# Side-chain changes in a nanobody against a bS18 acetyltransferase

The target is [ribosomal protein bS18]-alanine N-acetyltransferase from Actinomycetes.

Target sequence: MRRDDLPGVLALEHALFGGQAWSEAMLRAELDDTANRWYVLVEDEGGLAAYAGLAVLGDEAHVMTIGTAPGRQRQGIGRALLRALLAEAELREVRQTVLEVRVDNAAAIALYESEGFEQVAIRKRYYQPEDVDAAVMIRA

Starting nanobody, numbered sequentially and not by an antibody scheme: QVQLQESGGGLVQAGGSLRLSCAASGNIDVGDYMGWYRQAPGKEREFVAAIIGDNGRMYADSVKGRFTISRDNAKNTVYLQMNSLKPEDTAVYYCASNSNNYWGQGTQVTVSS

Co-folded model of the target and the binder:
């Protein structure tokens, strides 16, 4: 993912996450940290299909975001993209991978569990303004 | 039981082209996830390109616009078309499947200046 990709990524980010969407400034900051970040696109003949980002700091990786275009969901892209992030984390020899997910997102939690993540904590009232708790999940 | 076989490597001058092939056998279906990685001498293995989902394509920033990944499901084979090759592309190229659970033996690509 390069800076020139940001208009398309931000449009999809806003469509998927609304008020919780990342700002342009936040995504630019992630792309500027090339040593500790890995941001990728999935493209097909229709254009941008998905994107994801991984942060690797020391021996720990964080799944920062995974977004799949609404018209391309249920094609296995989200799982395959998650597996690509986990493969990159393995190449970087991390000890564990961490993420946060809304506790009301049962589909995402089930996906993460199927890929070896386990819930280890709850961050209360993490997602605002909806006041939704986050599940903290890890994969060792 | 399961094999990935890379081919098509060789010596080429800068600006040249090569086409790598990865033939899959056993329970590997190239229709799922297929990726290309490379490892230069003294460096860590790095991501190059992948096909995911139906026809989704991913590229490392260093190769985007120069390399094209493609798939032939009838032959259970994935290809990497490498154009405008640079000395920095010199590496052993590996194909991988199923989130890097299966790896090929690798094929050497050497780009002379």
């Amino acid at each position: 993912m390069r800076r020139d990709d940001l208009p398309g990524v931000l449009a999809l980010e806003h469509a998927l996450f609304g008020g919780q969407a990342w700002s342009e400034a936040m995504l630019r900051a992630e792309l500027d940290d090339t040593a500790n970040r890995w941001y990728v696109l999935v493209e097909d003949e229709g254009g941008l299909a998905a994107y994801a980002g991984l942060a690797v700091l020391g021996d720990e990786a964080h799944v920062m975001t995974i977004g799949t275009a609404p018209g391309r969901q249920r094609q296995g892209i989200g799982r395959a993209l998650l597996r690509a992030l986990l493969a990159e984390a393995e190449l970087r020899e991390v000890r564990q991978t961490v993420l946060e997910v809304r506790v009301d997102n049962a589909a995402a939690i089930a996906l993460y569990e199927s890929e070896g993540f386990e819930q280890v904590a709850i961050r209360k009232r993490y997602y605002q303004p909806e006041d939704v708790d986050a599940a903290v999940m890890i994969r060792a | 039981q399961v094999q990935l076989q890379e081919s098509g490597g060789g010596l080429v001058q800068a600006g040249g082209s090569l086409r790598l092939s990865c033939a899959a056998s056993g329970n590997i279906d190239v229709g799922d996830y297929m990726g290309w990685y490379r490892q230069a001498p003294g460096k860590e293995r790095e991501f190059v390109a992948a096909i995911i989902g139906d026809n989704g394509r991913m590229y490392a920033d260093s190769v985007k616009g120069r390399f094209t990944i493609s798939r032939d499901n009838a032959k259970n084979t994935v290809y990497l078309q490498m154009n405008s090759l640079k000395p920095e592309d010199t590496a052993v190229y590996y194909c991988a499947s199923n989130s890097n659970n299966y790896w090929g033996q690798g094929t050497q690509v050497t780009v002379s200046s």

All structures and binding effects described here are predicted by computation, not measured in a laboratory.

## 1. Asp54→Glu/Met58→Trp

With Asp54→Glu/Met58→Trp in CDR2, predicted binding is much weaker than for the starting design, which remains the baseline. Met58 lies against the target's hydrophobic Val40, Val42, Leu81 and Ala84, while Asp54 has no stable partner. The variant cannot be placed reliably on the target. A rigid indole may not fit where flexible methionine does, although the two changes are not separated.

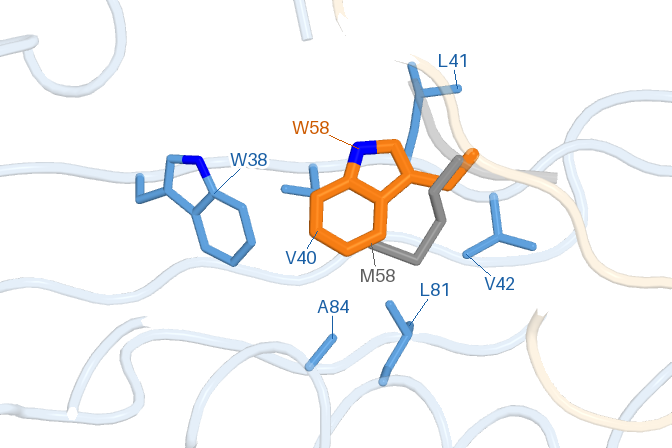
Met58→Trp near target Val40, Val42, Leu81 and Ala84, with the old side chain gray, the new one orange and target residues blue. Dashes in these pictures mark polar contacts in a single prediction; some don't hold up in repeat predictions, and the text doesn't count them.

## 2. Gly56→Leu/Asn98→Arg

Gly56→Leu/Asn98→Arg is expected to hurt binding. In CDR2, leucine reaches target Val42, Asp44 and Ile77, where glycine offers little contact. In CDR3, arginine replaces a glancing contact with target Arg83 by packing on Ala87 and a salt bridge to Glu90. Despite these additions the pair is dropped, and the loss of binder Ser99's contact with target Arg83 may be part of the cost.

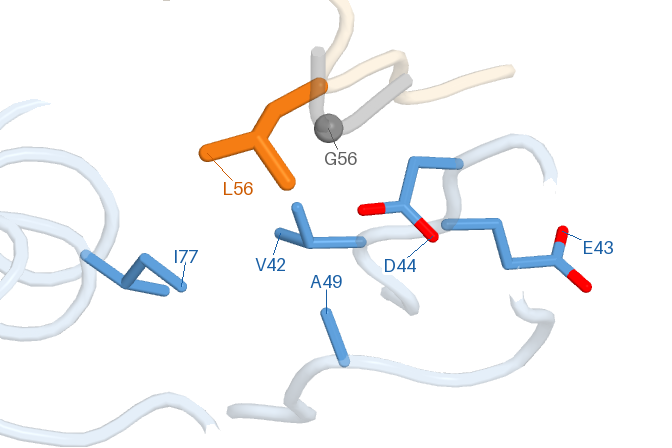
Gly56→Leu beside target Val42, Asp44 and Ile77.

## 3. Asn55→Phe/Arg57→Glu

Predicted binding falls sharply with Asn55→Phe/Arg57→Glu in CDR2. Asn55 only grazes target Glu43 and Asp44, whereas phenylalanine lies on Gln75, Gly76, Ile77 and Ala80. Position 57 keeps its backbone hydrogen bond to target Glu43, but binder Met58 loses target Leu81. An added negative charge beside acidic residues could be unfavorable, as could the bulky ring.

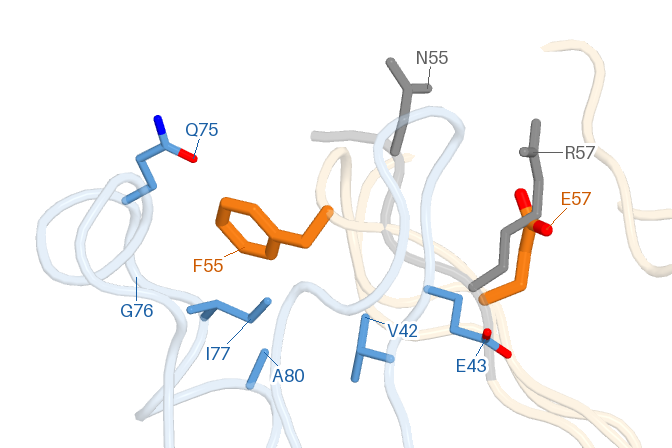
Asn55→Phe/Arg57→Glu with target Glu43, Gln75, Ile77 and Ala80.

## 4. Asn98→Ile/Ser99→Gly

Asn98→Ile/Ser99→Gly in CDR3 is expected to help, and the variant becomes the baseline. Packing against target Arg83 passes from position 99 to position 98, while binder Met58 gives up target Leu81. Isoleucine plausibly suits the aliphatic stem of arginine, and glycine may let the loop adjust, but neither can be credited alone.

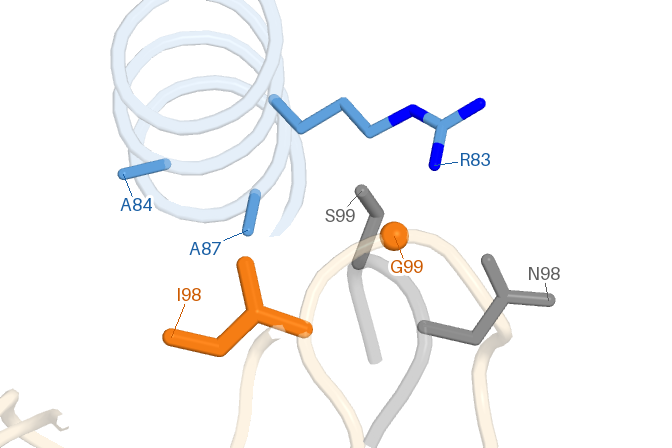
Asn98→Ile/Ser99→Gly beside target Arg83, Ala84 and Ala87.

## 5. Tyr33→Arg/Ile98→Ser

Tyr33→Arg/Ile98→Ser makes predicted binding much weaker. In the baseline, Tyr33 of CDR1 hydrogen-bonds to the backbone of target Gly76 and rests on Ala80, while the binder's Ile98 covers target Arg83. No dependable complex emerges for the variant. It removes nonpolar surface and brings positive charge toward an arginine-bearing helix, and either could be responsible.

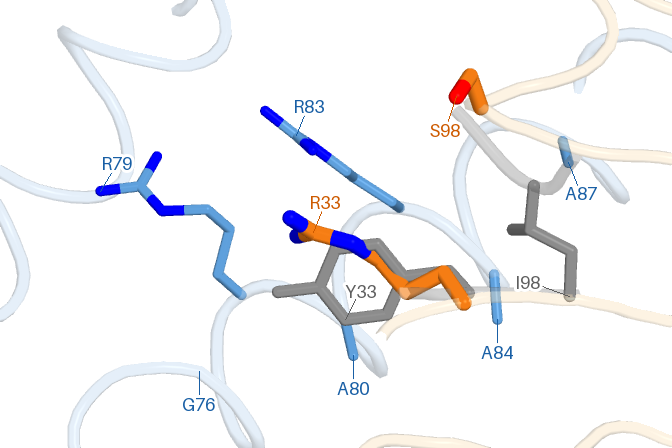
Tyr33→Arg/Ile98→Ser laid onto the earlier design's pose, near target Gly76, Arg79, Ala80 and Arg83.

## 6. Ile52→Met/Met58→Tyr

The CDR2 pair Ile52→Met/Met58→Tyr is expected to hurt greatly. Baseline Ile52 sits against target Val42, Ile77 and Ala80, and Met58 against target Val40. The variant's placement is uncertain, perhaps because this hydrophobic patch cannot accommodate a longer chain together with an aromatic ring.

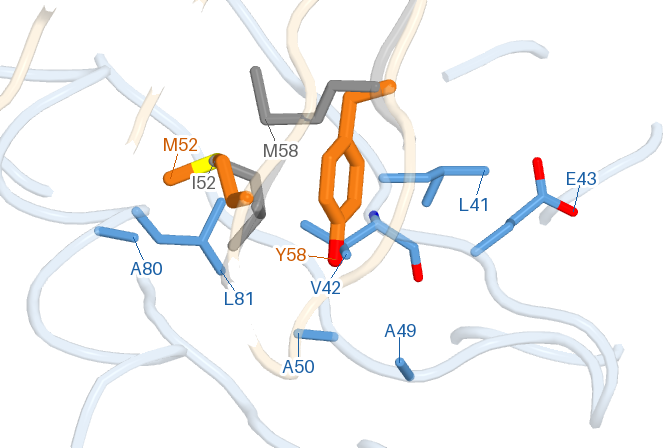
Ile52→Met/Met58→Tyr superimposed on the earlier design's pose, with target Val42, Ala80 and Leu81.

## 7. Gly56→Asn/Met58→Asp

Predicted binding is far weaker with Gly56→Asn/Met58→Asp. Gly56 skims target Val42, Glu43 and Asp44, and Met58 contacts target Val40, but their replacements yield no trustworthy arrangement. Burying a carboxylate against hydrophobic residues is a likely penalty, though asparagine may contribute.

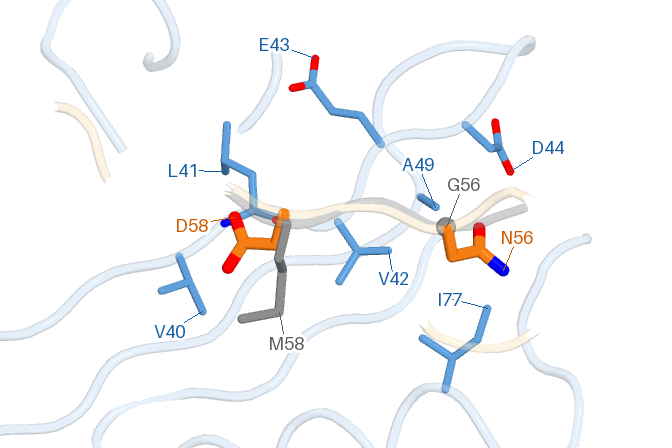
Gly56→Asn/Met58→Asp laid onto the earlier design's pose, near target Val40, Val42 and Asp44.

## 8. Tyr33→Asp

Tyr33→Asp leaves predicted binding about the same, so the baseline keeps tyrosine. Aspartate loses the hydrogen bond to target Gly76 and scarcely reaches Ala80, while binder Met58 regains target Leu81. The ring thus appears dispensable in this background, possibly because the recovered packing compensates.

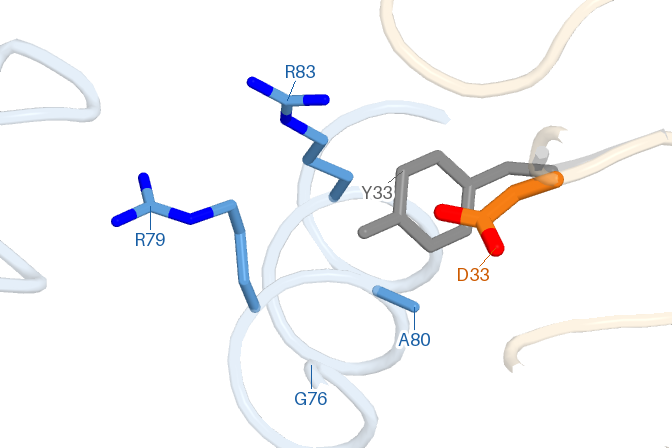
Tyr33→Asp with target Gly76, Arg79, Ala80 and Arg83.

## 9. Ile52→Tyr/Asn55→Phe

A large loss of predicted binding follows Ile52→Tyr/Asn55→Phe. Tyrosine keeps target Ala80 but exchanges Val42 and Ile77 for Gly76. Phenylalanine takes up target Ile77 in place of asparagine's faint contacts with Glu43 and Asp44. The rings seem a poor substitute for compact isoleucine, and both variants containing Phe55 fare badly.

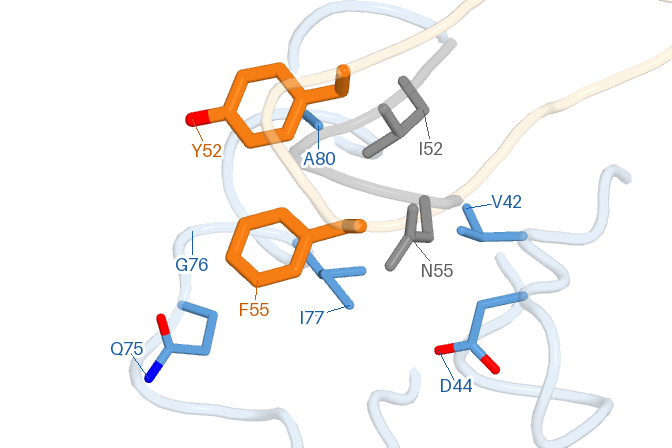
Ile52→Tyr/Asn55→Phe among target Val42, Gly76, Ile77 and Ala80.

## 10. Gly56→Leu/Arg57→Thr

Gly56→Leu/Arg57→Thr is expected to make little difference and is not retained. Leucine again adds packing on target Val42, Asp44 and Ile77. Threonine preserves the backbone pairing with target Glu43 and also hydrogen-bonds to that backbone itself, while binder Met58 recovers target Leu81. The contacts do not explain why no benefit follows.

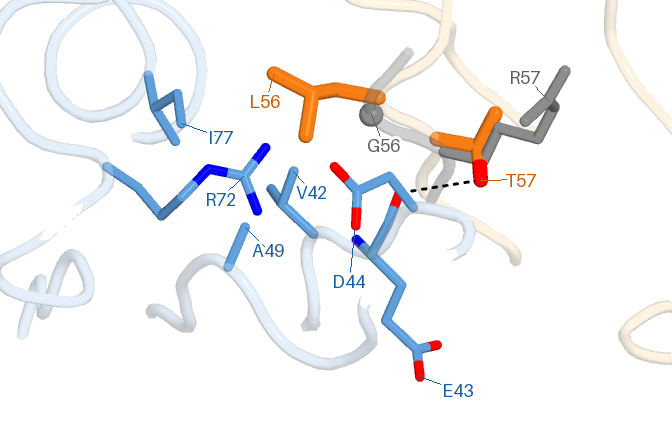
Gly56→Leu/Arg57→Thr beside target Val42, Glu43, Asp44 and Ile77.

## 11. Met34→Ile

Predicted binding is stronger with Met34→Ile in CDR1, which joins Ile98 and Gly99 in the baseline. Neither side chain makes lasting contact with the target, so the interface offers no direct explanation. This position usually points into the nanobody core, where a β-branched residue might steady the neighboring loop.

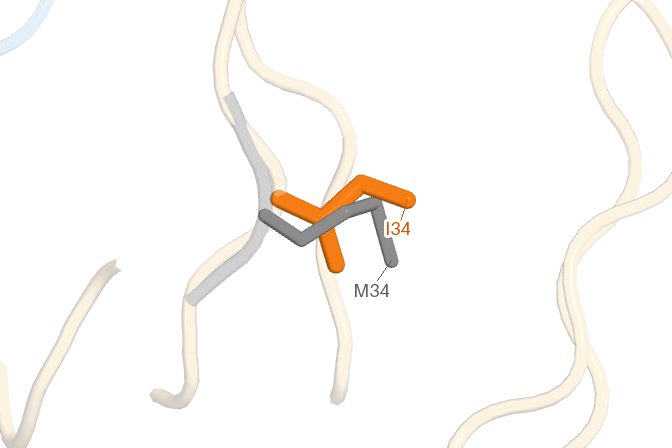
Met34→Ile, with no target residue close enough to be drawn.

## 12. Gly31→Thr/Gly99→Lys

Gly31→Thr/Gly99→Lys is expected to hurt substantially. Gly31 in CDR1 brushes target Gly76, Arg79, Ala80 and Arg83, whereas threonine has no persistent contact. Lysine presses on target Arg83, which Gly99 only skirts, bringing like charges together. That repulsion or lost glycine flexibility may outweigh a new contact between binder Trp103 and target Leu91.

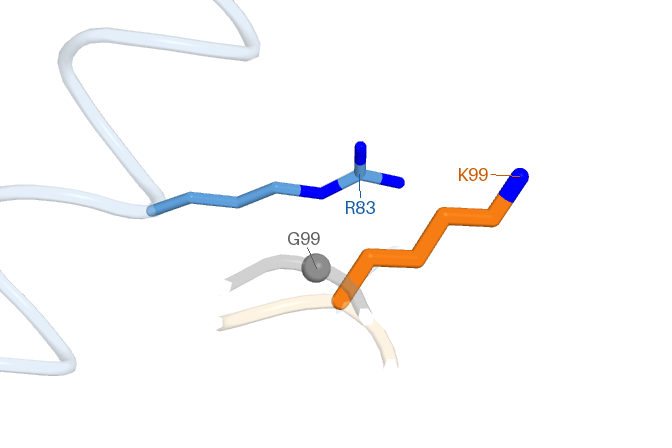
Gly99→Lys beside target Arg83.

## 13. Gly31→Pro/Gly99→Lys

With Gly31→Pro/Gly99→Lys, predicted binding is much weaker than the baseline's. The glycines' light contacts disappear, and neither replacement engages the target. Since lysine no longer sits against target Arg83, direct repulsion cannot readily explain both Lys99 variants. A need for a small or flexible residue at one or both positions would fit.

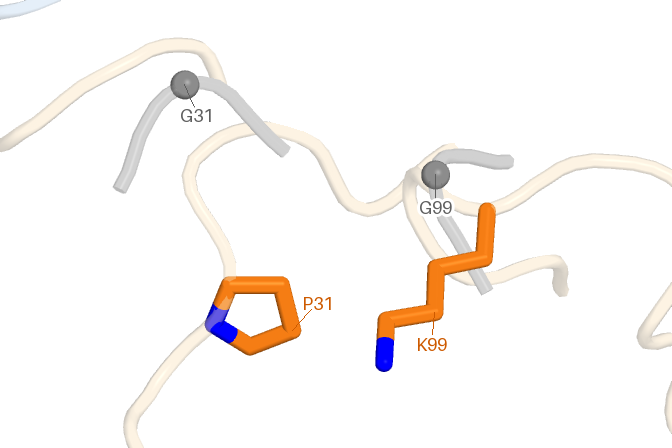
Gly31→Pro/Gly99→Lys with the old binder laid onto the new pose and no target residue near enough to draw.

## 14. Asp29→Gly/Ile52→Trp

Asp29→Gly/Ile52→Trp greatly weakens predicted binding. Asp29 in CDR1 has no regular partner, whereas Ile52 fits against target Val42, Ile77 and Ala80. The variant has no convincing bound position. Crowding by tryptophan is plausible, although glycine could also loosen CDR1.

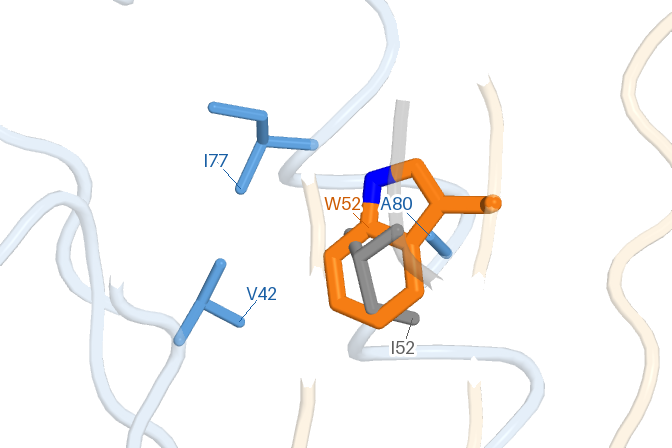
Ile52→Trp with target Val42, Ile77 and Ala80.

## 15. Gly56→Leu/Asn100→Ser

Gly56→Leu/Asn100→Ser is expected to help, and both changes enter the baseline. Leucine turns glycine's marginal contact into packing on target Val42, Asp44 and Ile77. Position 100 in CDR3 has no stable contact before or after.

Elsewhere, the backbone of binder Gly31 gains a hydrogen bond to target Arg83, and binder Tyr33 bonds to the target backbone at Ala80 and Ala84. Binder Ile52 and Ile98 release target Ile77 and Ala87, respectively. Because Leu56 also occurs in a losing and a neutral variant, the gain may depend on Ser100 or the Ile34 background.

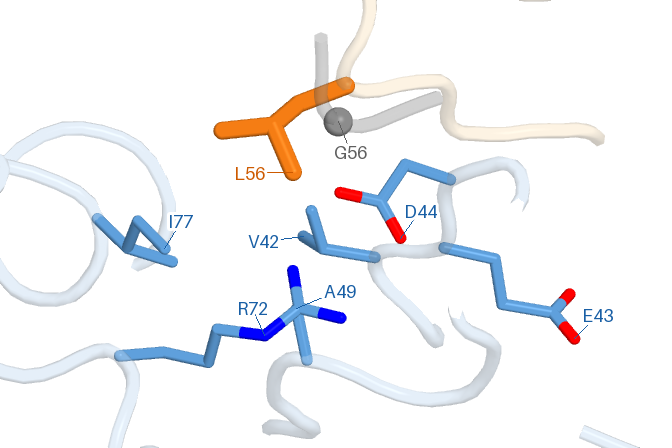
Gly56→Leu among target Val42, Glu43, Asp44 and Ile77.

## 16. Asn55→Ser/Gly99→Asp

Predicted binding drops steeply with Asn55→Ser/Gly99→Asp. Serine, like asparagine, stays at the fringe of target Glu43 and Asp44. Aspartate moves beyond glycine's light touch to pack and form a salt bridge with target Arg83, but binder Asp32 loses its own salt bridge to that arginine, and binder Gly31 its hydrogen bond. Binder Tyr33 trades its bond to target Ala80 for packing on Ala84. The new ion pair appears to displace a more favorable network.

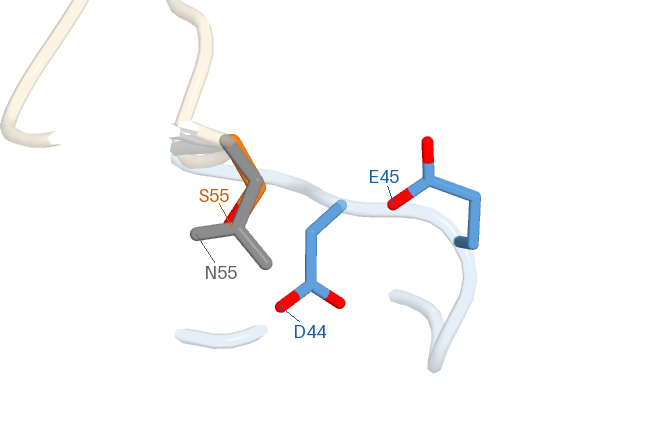
Asn55→Ser near target Asp44 and Glu45.

## 17. Asp32→Asn/Arg57→Tyr

Asp32→Asn/Arg57→Tyr is expected to hurt, and the baseline stands. Neutral asparagine in CDR1 forfeits the salt bridge to target Arg83, and the hydrogen bonds from binder Gly31 and Tyr33 also vanish. Tyrosine keeps the backbone bond to target Glu43 and adds packing on Asp44. The disrupted CDR1 network is the likelier cause, though it is not isolated.

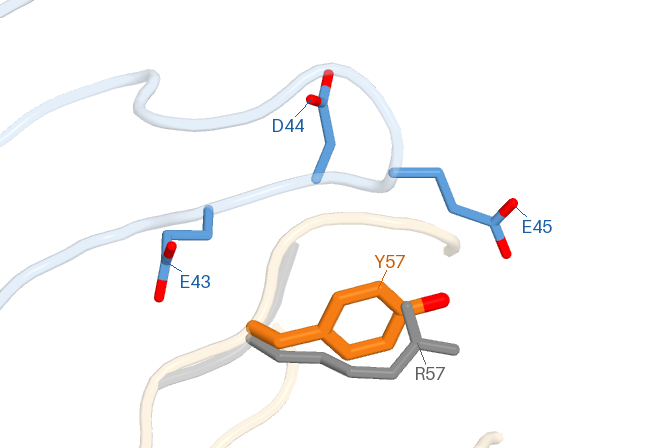
Arg57→Tyr beside target Glu43, Asp44 and Glu45.

## The resulting design and what the predictions favor

The best design is variant 15, which carries Met34→Ile/Gly56→Leu/Asn98→Ile/Ser99→Gly/Asn100→Ser. Its predicted binding is much stronger than that of the starting nanobody, and its interface is modelled with confidence.

Final sequence: QVQLQESGGGLVQAGGSLRLSCAASGNIDVGDYIGWYRQAPGKEREFVAAIIGDNLRMYADSVKGRFTISRDNAKNTVYLQMNSLKPEDTAVYYCASIGSNYWGQGTQVTVSS

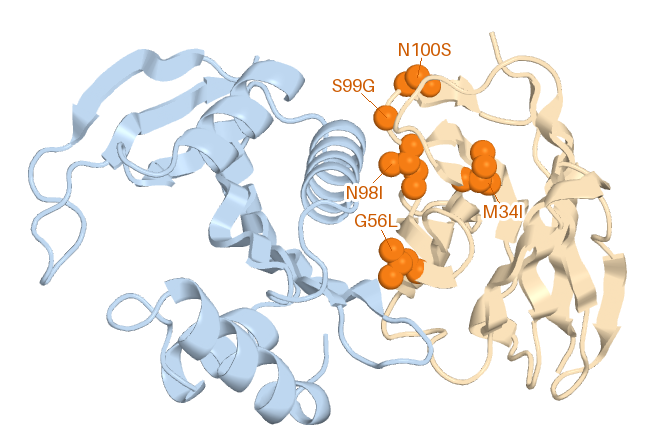
The final complex, with the target pale blue, the binder pale orange and side chains that differ from the start as orange spheres.

The predictions favor medium-sized, nonaromatic hydrophobic residues in CDR2. Binder Ile52, Leu56 and Met58 together cover target Val40, Val42, Ile77, Ala80, Leu81 and Ala84, while position 57 holds target Glu43 through its backbone with every side chain tried. Target Arg83 is best served by the binder's Gly31 backbone, acidic Asp32 and nonpolar Ile98, with Tyr33 bonding to the same helix and isoleucine preferred at the noncontacting position 34.

Unchanged framework residues complete the modelled interface. Binder Tyr37 and Arg45 rest on target Leu91, and Phe47 on target Trp38. Binder Asp61 engages the target's Met1 and Arg2, and Lys64 pairs with its Asp5 and Glu43.

Mostly on the evidence of paired changes, the predictions disfavor aromatic rings at binder positions 52, 55 and 58, a negative charge at 58, loss of the charge at 32, and replacement of Gly31 or Gly99. They favor preserving the network around target Arg83 over adding a salt bridge that competes with it.